Mutating a nanobody against a Theileria peptidylprolyl isomerase

Target, a peptidylprolyl isomerase from Theileria (possibly a single domain): MIQLDYAFPEDEEFLKKFEDVKLSTNLNMAIVNYKLNNFNDSIKHCNEVLSDYPDNLKALTRKAMSFMALCKLNEARSILMKILQLDENSEYAKKELERIKQIVTNK

Starting nanobody, numbered sequentially along the chain: EVQLVESGGGLVQPGGSLRLSCAASGGDSNTDSMGWFRQAPGKEREFVAAIASLVGLIAYADSVKGRFTISADNSKNTAYLQMNSLKPEDTAVYYCAKIRGGRYIDWGQGTLVTVSS

Predicted starting complex, target first:
């Protein structure tokens, strides 16, 4: 019958620990999968982080890297632009956006 | 929109076993993190078990450790709670919910488990 967002008070410490472990493990698995060239699995773990923390720069960056590796340039560009909105000094995002621009214009 | 439907409740004798299912259907494709909870008459709802399938994270309340086992079948968007060595104090309505951002959401309607001789 309950359909609202509700946190049981006695569960607050548990939920915090559960979410902290879930977050760190997903970020680590995104890195490991990327290094193993499992780019779609890397993105899956990034998406799990972003579903609860949509501005997490580590997950956004790893997701952009994975899309670049898959040659999915439109998807990568969208994420790189969001990274710049959150961190306008991101050298990674600036370099990759310029790289995509050169690829598209040089054919 | 996600709908969660619990099933598998019933009447069992002390020491018996039941397996509860929580099937997710509808909208949200992200059903990774699921929890089981219970509420006995006159008591507050309490945590039973939780799973985050993608990362292999499982947690149990102390009162059910060693007796209950949570699992999931991601291909069916279904979580399970195997309850063994049931006691009268396990009598409750059992609910499942999604766990997102440190909160429980999309609660099911509940399934009654009665443990009585």
């Amino acid at each position: 019958m309950i359909q609202l967002d509700y946190a049981f008070p006695e569960d607050e410490e548990f939920l915090k620990k559960f979410e902290d472990v879930k977050l760190s493990t997903n970020l680590n698995m995104a890195i490991v999968n990327y290094k193993l060239n499992n780019f779609n699995d890397s993105i899956k773990h990034c998406n799990e982080v972003l579903s609860d923390y949509p501005d997490n720069l580590k997950a956004l960056t790893r997701k952009a890297m994975s899309f670049m590796a898959l040659c999915k340039l439109n998807e990568a560009r969208s994420i790189l632009m969001k990274i710049l909105q959150l961190d306008e000094n991101s050298e990674y995002a600036k370099k990759e956006l310029e790289r995509i621009k050169q690829i598209v214009t040089n054919k | 929109e996600v709908q969660l439907v619990e099933s598998g409740g019933g009447l069992v004798q002390p020491g018996g076993s039941l397996r509860l299912s929580c099937a997710a259907s509808g909208g949200d494709s992200n059903t990774d993190s699921m929890g089981w909870f219970r509420q006995a008459p006159g008591k507050e709802r309490e945590f039973v078990a939780a799973i985050a399938s993608l990362v292999g994270l499982i947690a149990y309340a102390d009162s059910v450790k060693g007796r209950f086992t949570i699992s999931a079948d991601n291909s069916k968007n279904t979580a399970y709670l195997q309850m063994n060595s049931l006691k009268p104090e396990d009598t409750a309505v059992y609910y499942c919910a999604k766990i997102r951002g440190g909160r429980y959401i999309d609660w099911g309607q509940g399934t009654l488990v009665t443990v009585s001789s």

All structures and binding effects described here come from computation rather than measurement.

The first mutant combines Ile99Leu, Arg100Gly and Gly101Pro in CDR3, for a large predicted loss against the starting design. Originally, Ile99 rests on target Phe18, Arg100 forms a salt bridge with target Asp52, and the Gly101 backbone hydrogen-bonds to the same aspartate. The mutant cannot be placed reliably on the target. Glycine has no charge and proline no backbone NH, so both links to Asp52 may be gone.

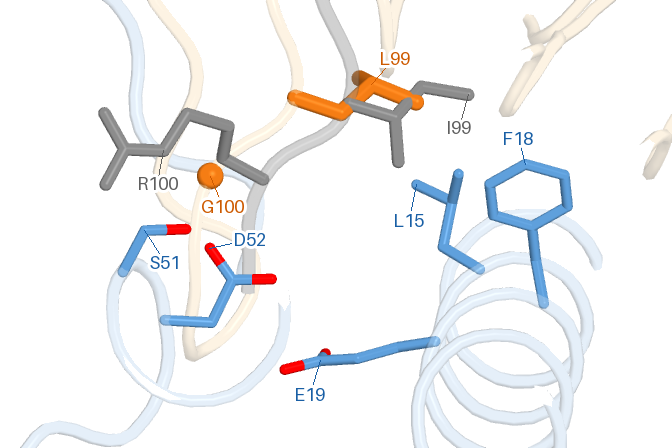
Ile99Leu and Arg100Gly near target Phe18, Ser51 and Asp52, with old side chains gray, new ones orange and target residues blue. Here and below, any dashes link polar atoms that lie close in one sampled model; a bond that most other predictions lack is treated as absent in the text.

Leu54Ser and Val55Ile in CDR2, with Gly101Arg and Tyr104Phe in CDR3, are computed to be unfavorable, so the starting design stays. Leu54 lies against target Lys44 and Glu48, whereas the shorter serine reaches only Glu48. Ile55 trades target Met29 for Lys22, Arg101 bonds to the backbone of target Asp52, and Phe104 keeps the tyrosine's contacts. Lost nonpolar surface at position 54 is a plausible cause.

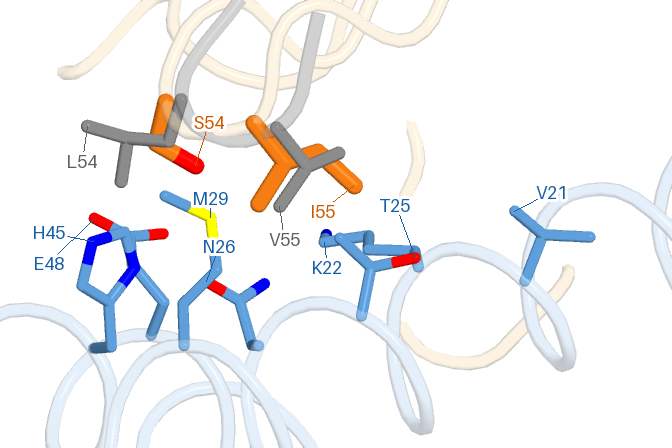
Val55Ile and Leu54Ser beside target Lys22, Thr25, Asn26, Met29 and Glu48.

Asp32Arg and Ser33Asn in CDR1, together with Ala59Gly and Tyr104Leu, are predicted to be advantageous. Asp32 holds a negative charge close to target Glu48, and arginine turns that repulsion into a salt bridge. Asn33 keeps the serine's hydrogen bond to target Lys22 and adds one to Glu48. Gly59 only grazes the target, and Leu104 retains target Leu15 but releases Asp11. Better pairing with Glu48 probably helps, although no mutation is tested alone. All four carry forward in the best design so far.

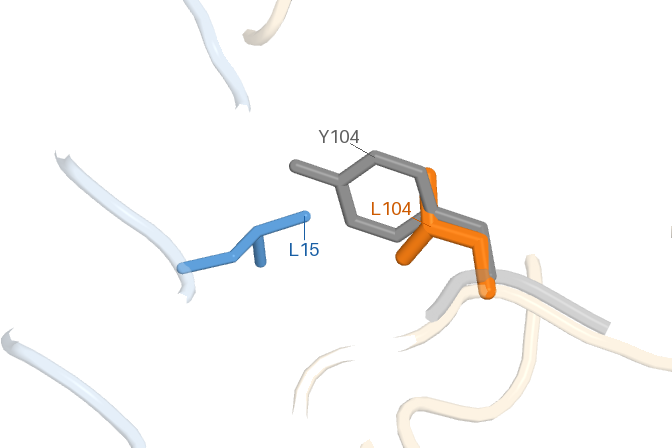
Tyr104Leu beside target Leu15, with the old binder laid onto the new pose.

With Arg32Ser, Gly56Asn, Ile58Asp and Arg100Leu, predicted affinity is much lower than for the best design so far. No dependable pose emerges. The mutations remove the arginines that pair with target Glu48 and Asp52. They also alter a stretch of CDR2 whose backbone hydrogen-bonds to target Ile2 and Leu4, placing a charge where Ile58 meets target Met1. Any of these could contribute.

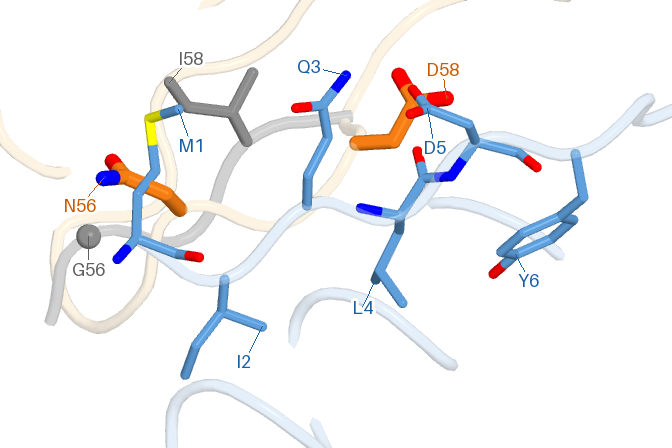
Ile58Asp and Gly56Asn near target Met1, Ile2 and Leu4, with the mutant laid onto the earlier design's pose.

Gly56Lys, Arg100Glu, Gly101Ala and Leu104Ile together are predicted to be deleterious and are not kept. Glu100 replaces the salt bridge to target Asp52 with a nearby like charge, which probably costs binding energy. Ala101 lies against target Asp52 and Tyr53 in place of glycine's backbone bond. Lys56 and Ile104 make no lasting contact, giving up target Ile2 and Leu15 respectively.

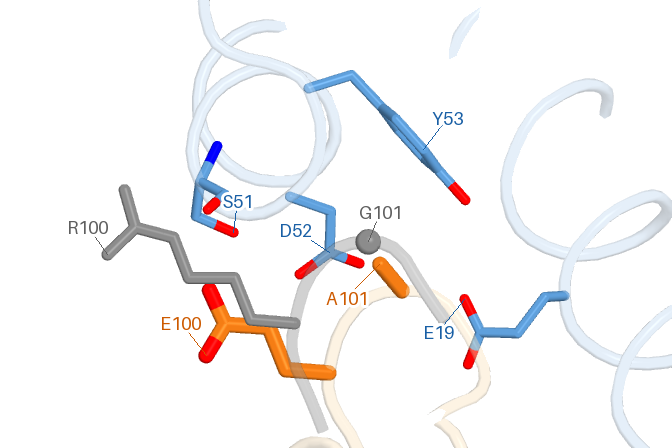
Gly101Ala and Arg100Glu near target Ser51, Asp52 and Tyr53.

The mutant carrying Val55Ile, Gly59Val and Leu104Phe brings a predicted gain and becomes the best design so far. Val59 settles against target Phe18, which glycine scarcely reaches, and Phe104 keeps target Leu15. Ile55 holds target Thr25 and exchanges Asn26 and Met29 for Lys22. The pose shifts, bringing binder Phe47 onto target Leu15. Fuller hydrophobic packing is a likely explanation. Ile55 and Phe104 also appear in the unfavorable second mutant, so their value may depend on the accompanying mutations.

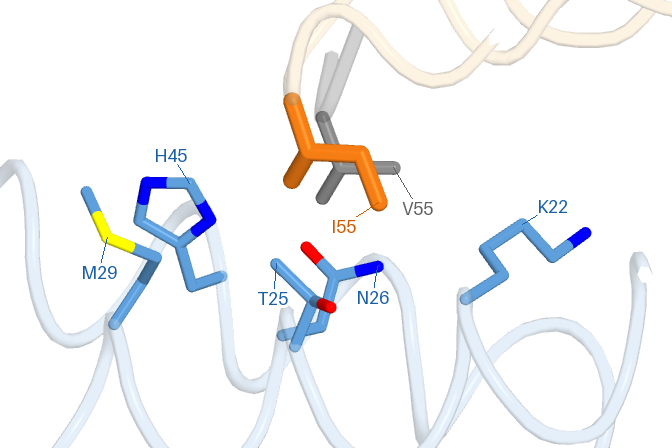
Val55Ile among target Lys22, Thr25, Asn26 and Met29.

Leu57Lys, Arg100His and Phe104Tyr are predicted to be severely damaging, and the best design so far stands. The binding pose becomes uncertain. Leu57 normally covers target Phe18, Val21 and Lys22, so lysine would bring a positive charge to a hydrophobic patch already bordered by one. The shorter, mostly neutral histidine is also unlikely to preserve the salt bridge to target Asp52.

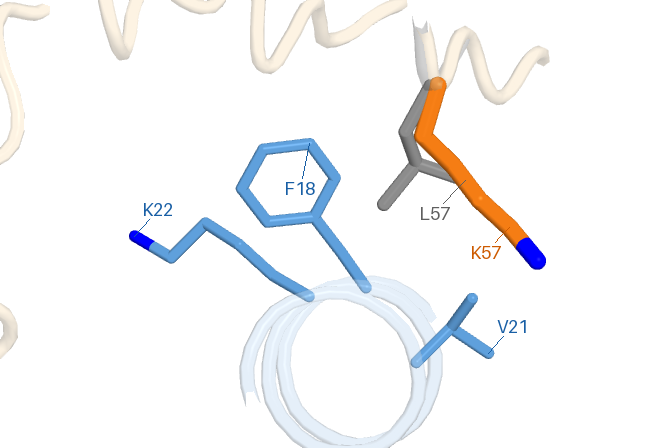
Leu57Lys near target Phe18, Val21 and Lys22, with the mutant laid onto the earlier design's pose.

A large predicted loss follows Arg100Leu, Gly101Val and Gly102Ser, which are discarded. Leu100 hardly reaches target Asp52, and Val101 lies against Asp52 and Tyr53 without glycine's backbone bond. Ser102 preserves the backbone bond to target Glu19. Leaving Asp52 without a polar partner probably matters, as may the loss of a salt bridge between binder Arg45 and target Asp11.

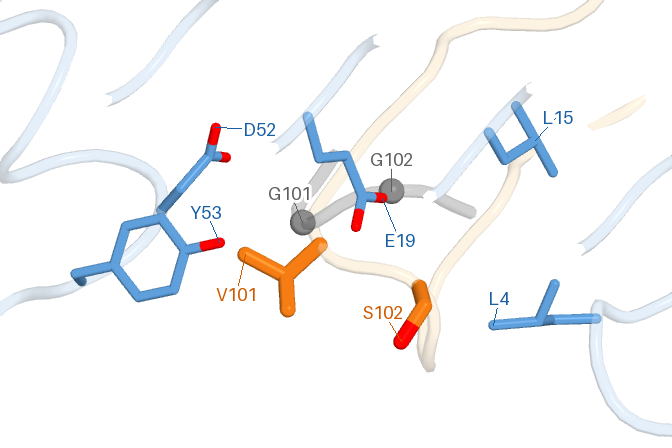
Gly101Val and Gly102Ser near target Glu19, Asp52 and Tyr53.

Ile55Asn, Ile99Ser and Arg100Lys are computed to be highly unfavorable, leaving the best design so far in place. The model finds no convincing pose. Lysine conserves the charge facing target Asp52, but polar side chains replace Ile55, on target Lys22 and Thr25, and Ile99, on target Leu15 and Phe18. The loss of these nonpolar contacts is the likelier cause.

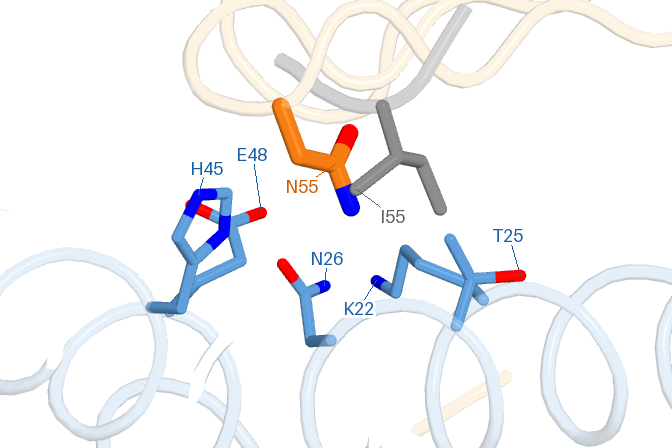
Ile55Asn near target Lys22, Thr25 and Asn26.

Ile51Met, Arg100Ser and Gly101Lys are predicted to be beneficial, and this mutant becomes the best design so far. Ser100 replaces the salt bridge to target Asp52 with a hydrogen bond. Lys101 lies along target Asp52 and Tyr53, where glycine offers a backbone bond, and Met51, like isoleucine, only brushes target Phe18. The salt bridge thus appears dispensable, perhaps because Asp52 keeps a polar partner and has a positive charge nearby. The credit cannot be assigned to one mutation.

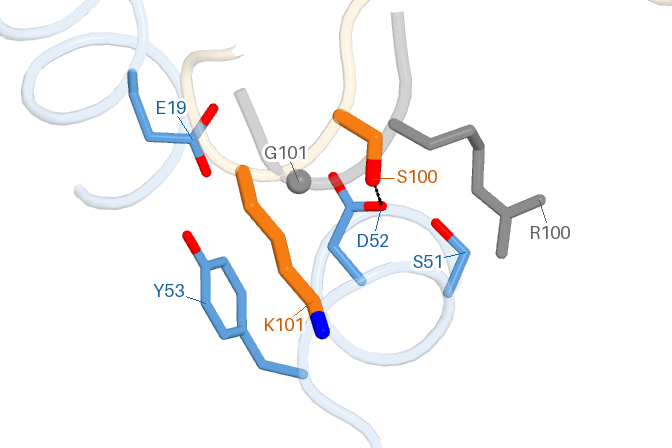
Gly101Lys and Arg100Ser beside target Ser51, Asp52 and Tyr53.

For Arg32Thr, Asn33Pro and Ala50Ser, predicted affinity is far lower than for the best design so far. No pose is well supported. Threonine cannot reproduce the salt bridge from Arg32 to target Glu48, and proline cannot donate the hydrogen bond that Asn33 makes there. Serine also adds a hydroxyl where Ala50 meets target Phe18. Both polar pairing and hydrophobic packing may suffer.

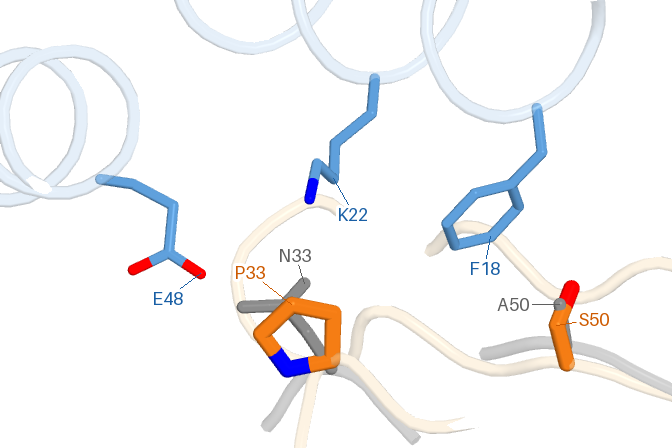
Asn33Pro and Ala50Ser near target Phe18, Lys22 and Glu48, with the mutant laid onto the earlier design's pose.

Combining Asn33Leu, Ile55Val and Ile99Met is predicted to be strongly deleterious, and none is retained. Again the nanobody has no reliable placement. Leucine cannot hydrogen-bond to target Glu48, and flexible methionine may fit target Leu15 and Phe18 less snugly than isoleucine. Val55 is a less obvious suspect, since earlier designs dock with it.

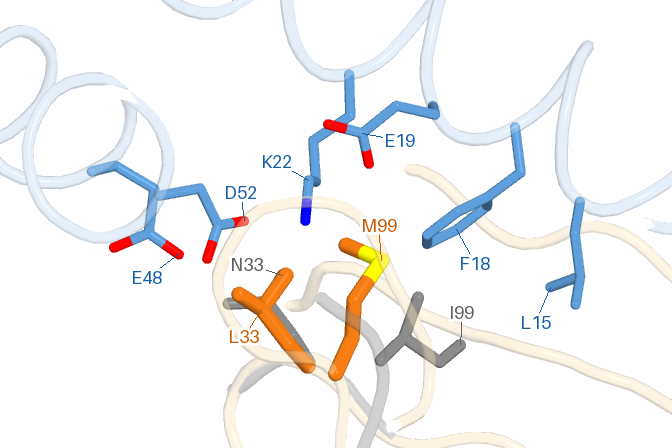
Ile99Met and Asn33Leu near target Leu15, Phe18 and Glu48, with the mutant laid onto the earlier design's pose.

Asn33Ser, Leu54Val and Phe104Tyr give a predicted loss relative to the best design so far. Ser33 bonds to target Lys22 instead of Glu48, and Val54 keeps target Glu48 but loses Lys44 and His45. Tyr104 stays on target Leu15 and adds a hydrogen bond to the backbone of target Pro9. As the pose shifts, binder Phe47 leaves Leu15 and binder Leu57 leaves Lys22. The new bonds apparently do not repay the lost contacts.

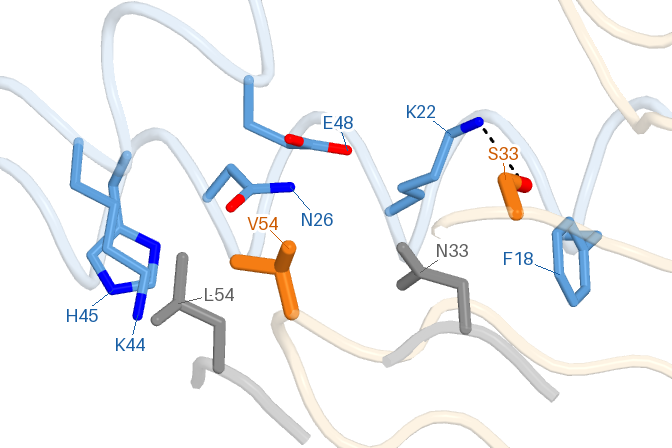
Leu54Val and Asn33Ser near target Lys22, Lys44, His45 and Glu48.

The mutant with Asn33Ala, Leu54Ser, Ile55Val and Lys101Arg is computed to be unfavorable and is set aside. Ala33 gives up the bond to target Glu48, and Ser54 loses target Lys44 and His45. Val55 swaps target Lys22 for Asn26 and Met29, while Arg101 keeps the lysine's contacts. The pose moves, and binder Val59 comes off target Phe18. Shortening residues 33 and 54 may again loosen the fit around Glu48.

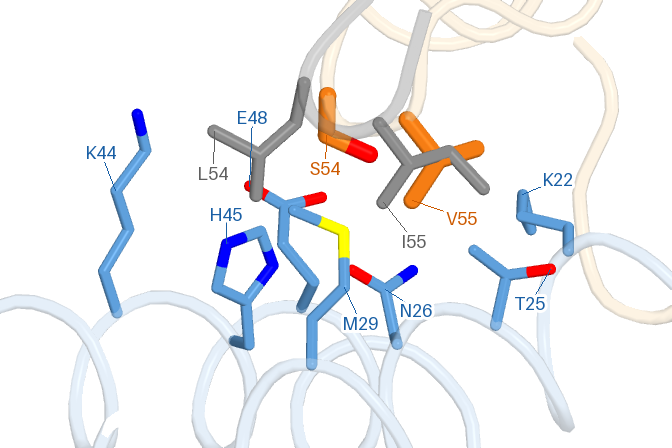
Ile55Val and Leu54Ser among target Lys22, Thr25, Asn26, Lys44, His45 and Glu48.

Predicted affinity is lower with Leu54Ile, Leu57Phe and Ser100Val than with the best design so far. Ile54 loses target His45, Phe57 loses target Lys22, and Val100 cannot make the serine's hydrogen bond to target Asp52, although the Lys101 backbone gains one. Both leucine replacements remain hydrophobic yet cover less of the target, which suggests that shape matters at these positions.

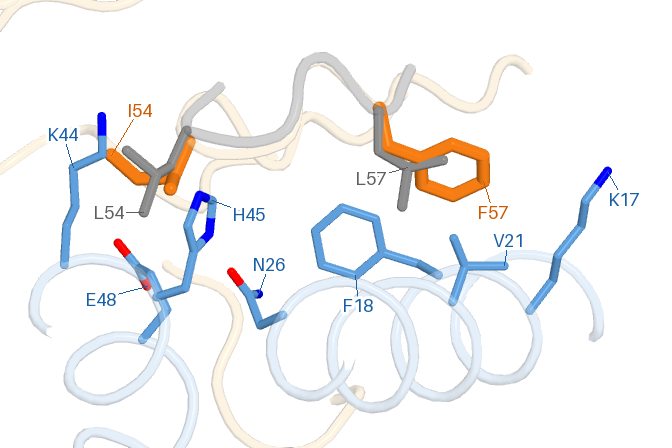
Leu54Ile and Leu57Phe near target Phe18, Val21, Lys44, His45 and Glu48.

Asn33Lys, Gly102Ala and Phe104Val are predicted to be very damaging and are dropped. Lys33 leaves target Glu48 for a salt bridge with Asp52 and a hydrogen bond to Ser51, but sits close to the like charge of target Lys22. Ala102 touches target Glu19 without glycine's backbone bond, and Val104 loses target Leu15. The pose shifts, separating binder Arg45, Phe47 and Ile99 from target Phe8, Leu15 and Phe18 respectively. These losses probably outweigh the new salt bridge.

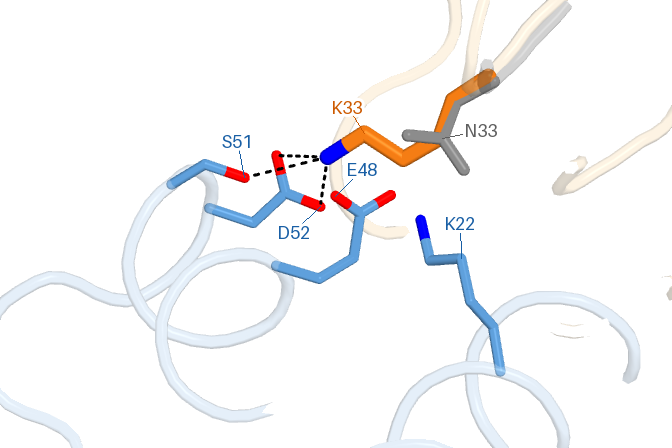
Asn33Lys among target Lys22, Glu48, Ser51 and Asp52.

Leu57Ile, Ile99Asn and Ser100Arg produce a large predicted loss against the best design so far. Ile57 only skims the patch that leucine covers, and Asn99 abandons target Leu15 and Phe18 to bond with Lys22. Arg100 barely reaches target Asp52 and does not recover its earlier salt bridge. In the shifted pose, binder Phe47 and Ala52 also lose target Leu15 and Phe18 respectively, so weakened hydrophobic packing is the probable cause.

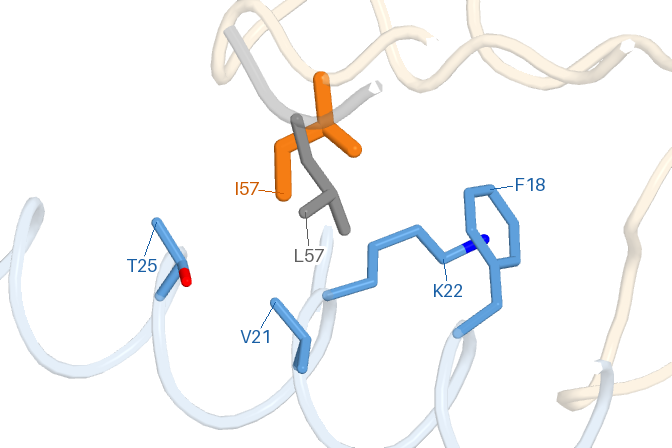
Leu57Ile beside target Phe18, Val21, Lys22 and Thr25.

The best design overall is the mutant that introduces Ile51Met, Arg100Ser and Gly101Lys. It also differs from the start by Asp32Arg, Ser33Asn, Val55Ile, Ala59Val and Tyr104Phe. Its interface is modelled with confidence, and its predicted affinity is much higher than that of the starting design.

Final sequence: EVQLVESGGGLVQPGGSLRLSCAASGGDSNTRNMGWFRQAPGKEREFVAAMASLIGLIVYADSVKGRFTISADNSKNTAYLQMNSLKPEDTAVYYCAKISKGRFIDWGQGTLVTVSS

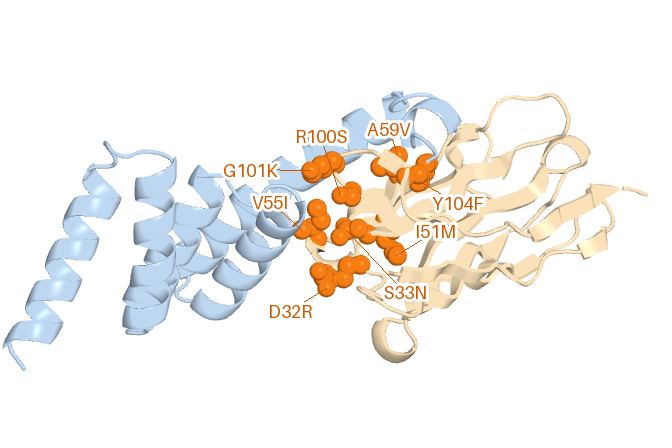
The final complex, with the target pale blue, the binder pale orange and the side chains that differ from the start as orange spheres.

The predictions favor a binder that covers the target's helical patch of Phe14, Leu15, Phe18 and Val21 with nonpolar side chains. Binder Phe47, Ala50, Ala52, Leu57, Val59, Ile99 and Phe104 serve this purpose, while framework Phe37, Arg45 and Trp107 meet target Phe8. Binder Leu54 and Ile55 extend the packing to target Lys44 and His45, and to Lys22 and Thr25. Every mutant that replaces Leu54, Leu57 or Ile99 has lower predicted affinity, even when the replacement is hydrophobic.

The target's acidic residues are best met by hydrogen-bond donors and positive charge: Arg32 and Asn33 at Glu48, Ser100 with Lys101 alongside at Asp52, and the Gly102 backbone at Glu19. The predictions discourage acidic side chains facing Glu48 or Asp52, lysine beside target Lys22, nonpolar residues at binder positions 33 and 100, and polar ones on the hydrophobic patch. Because every mutant carries several mutations, these preferences are inferences from combinations.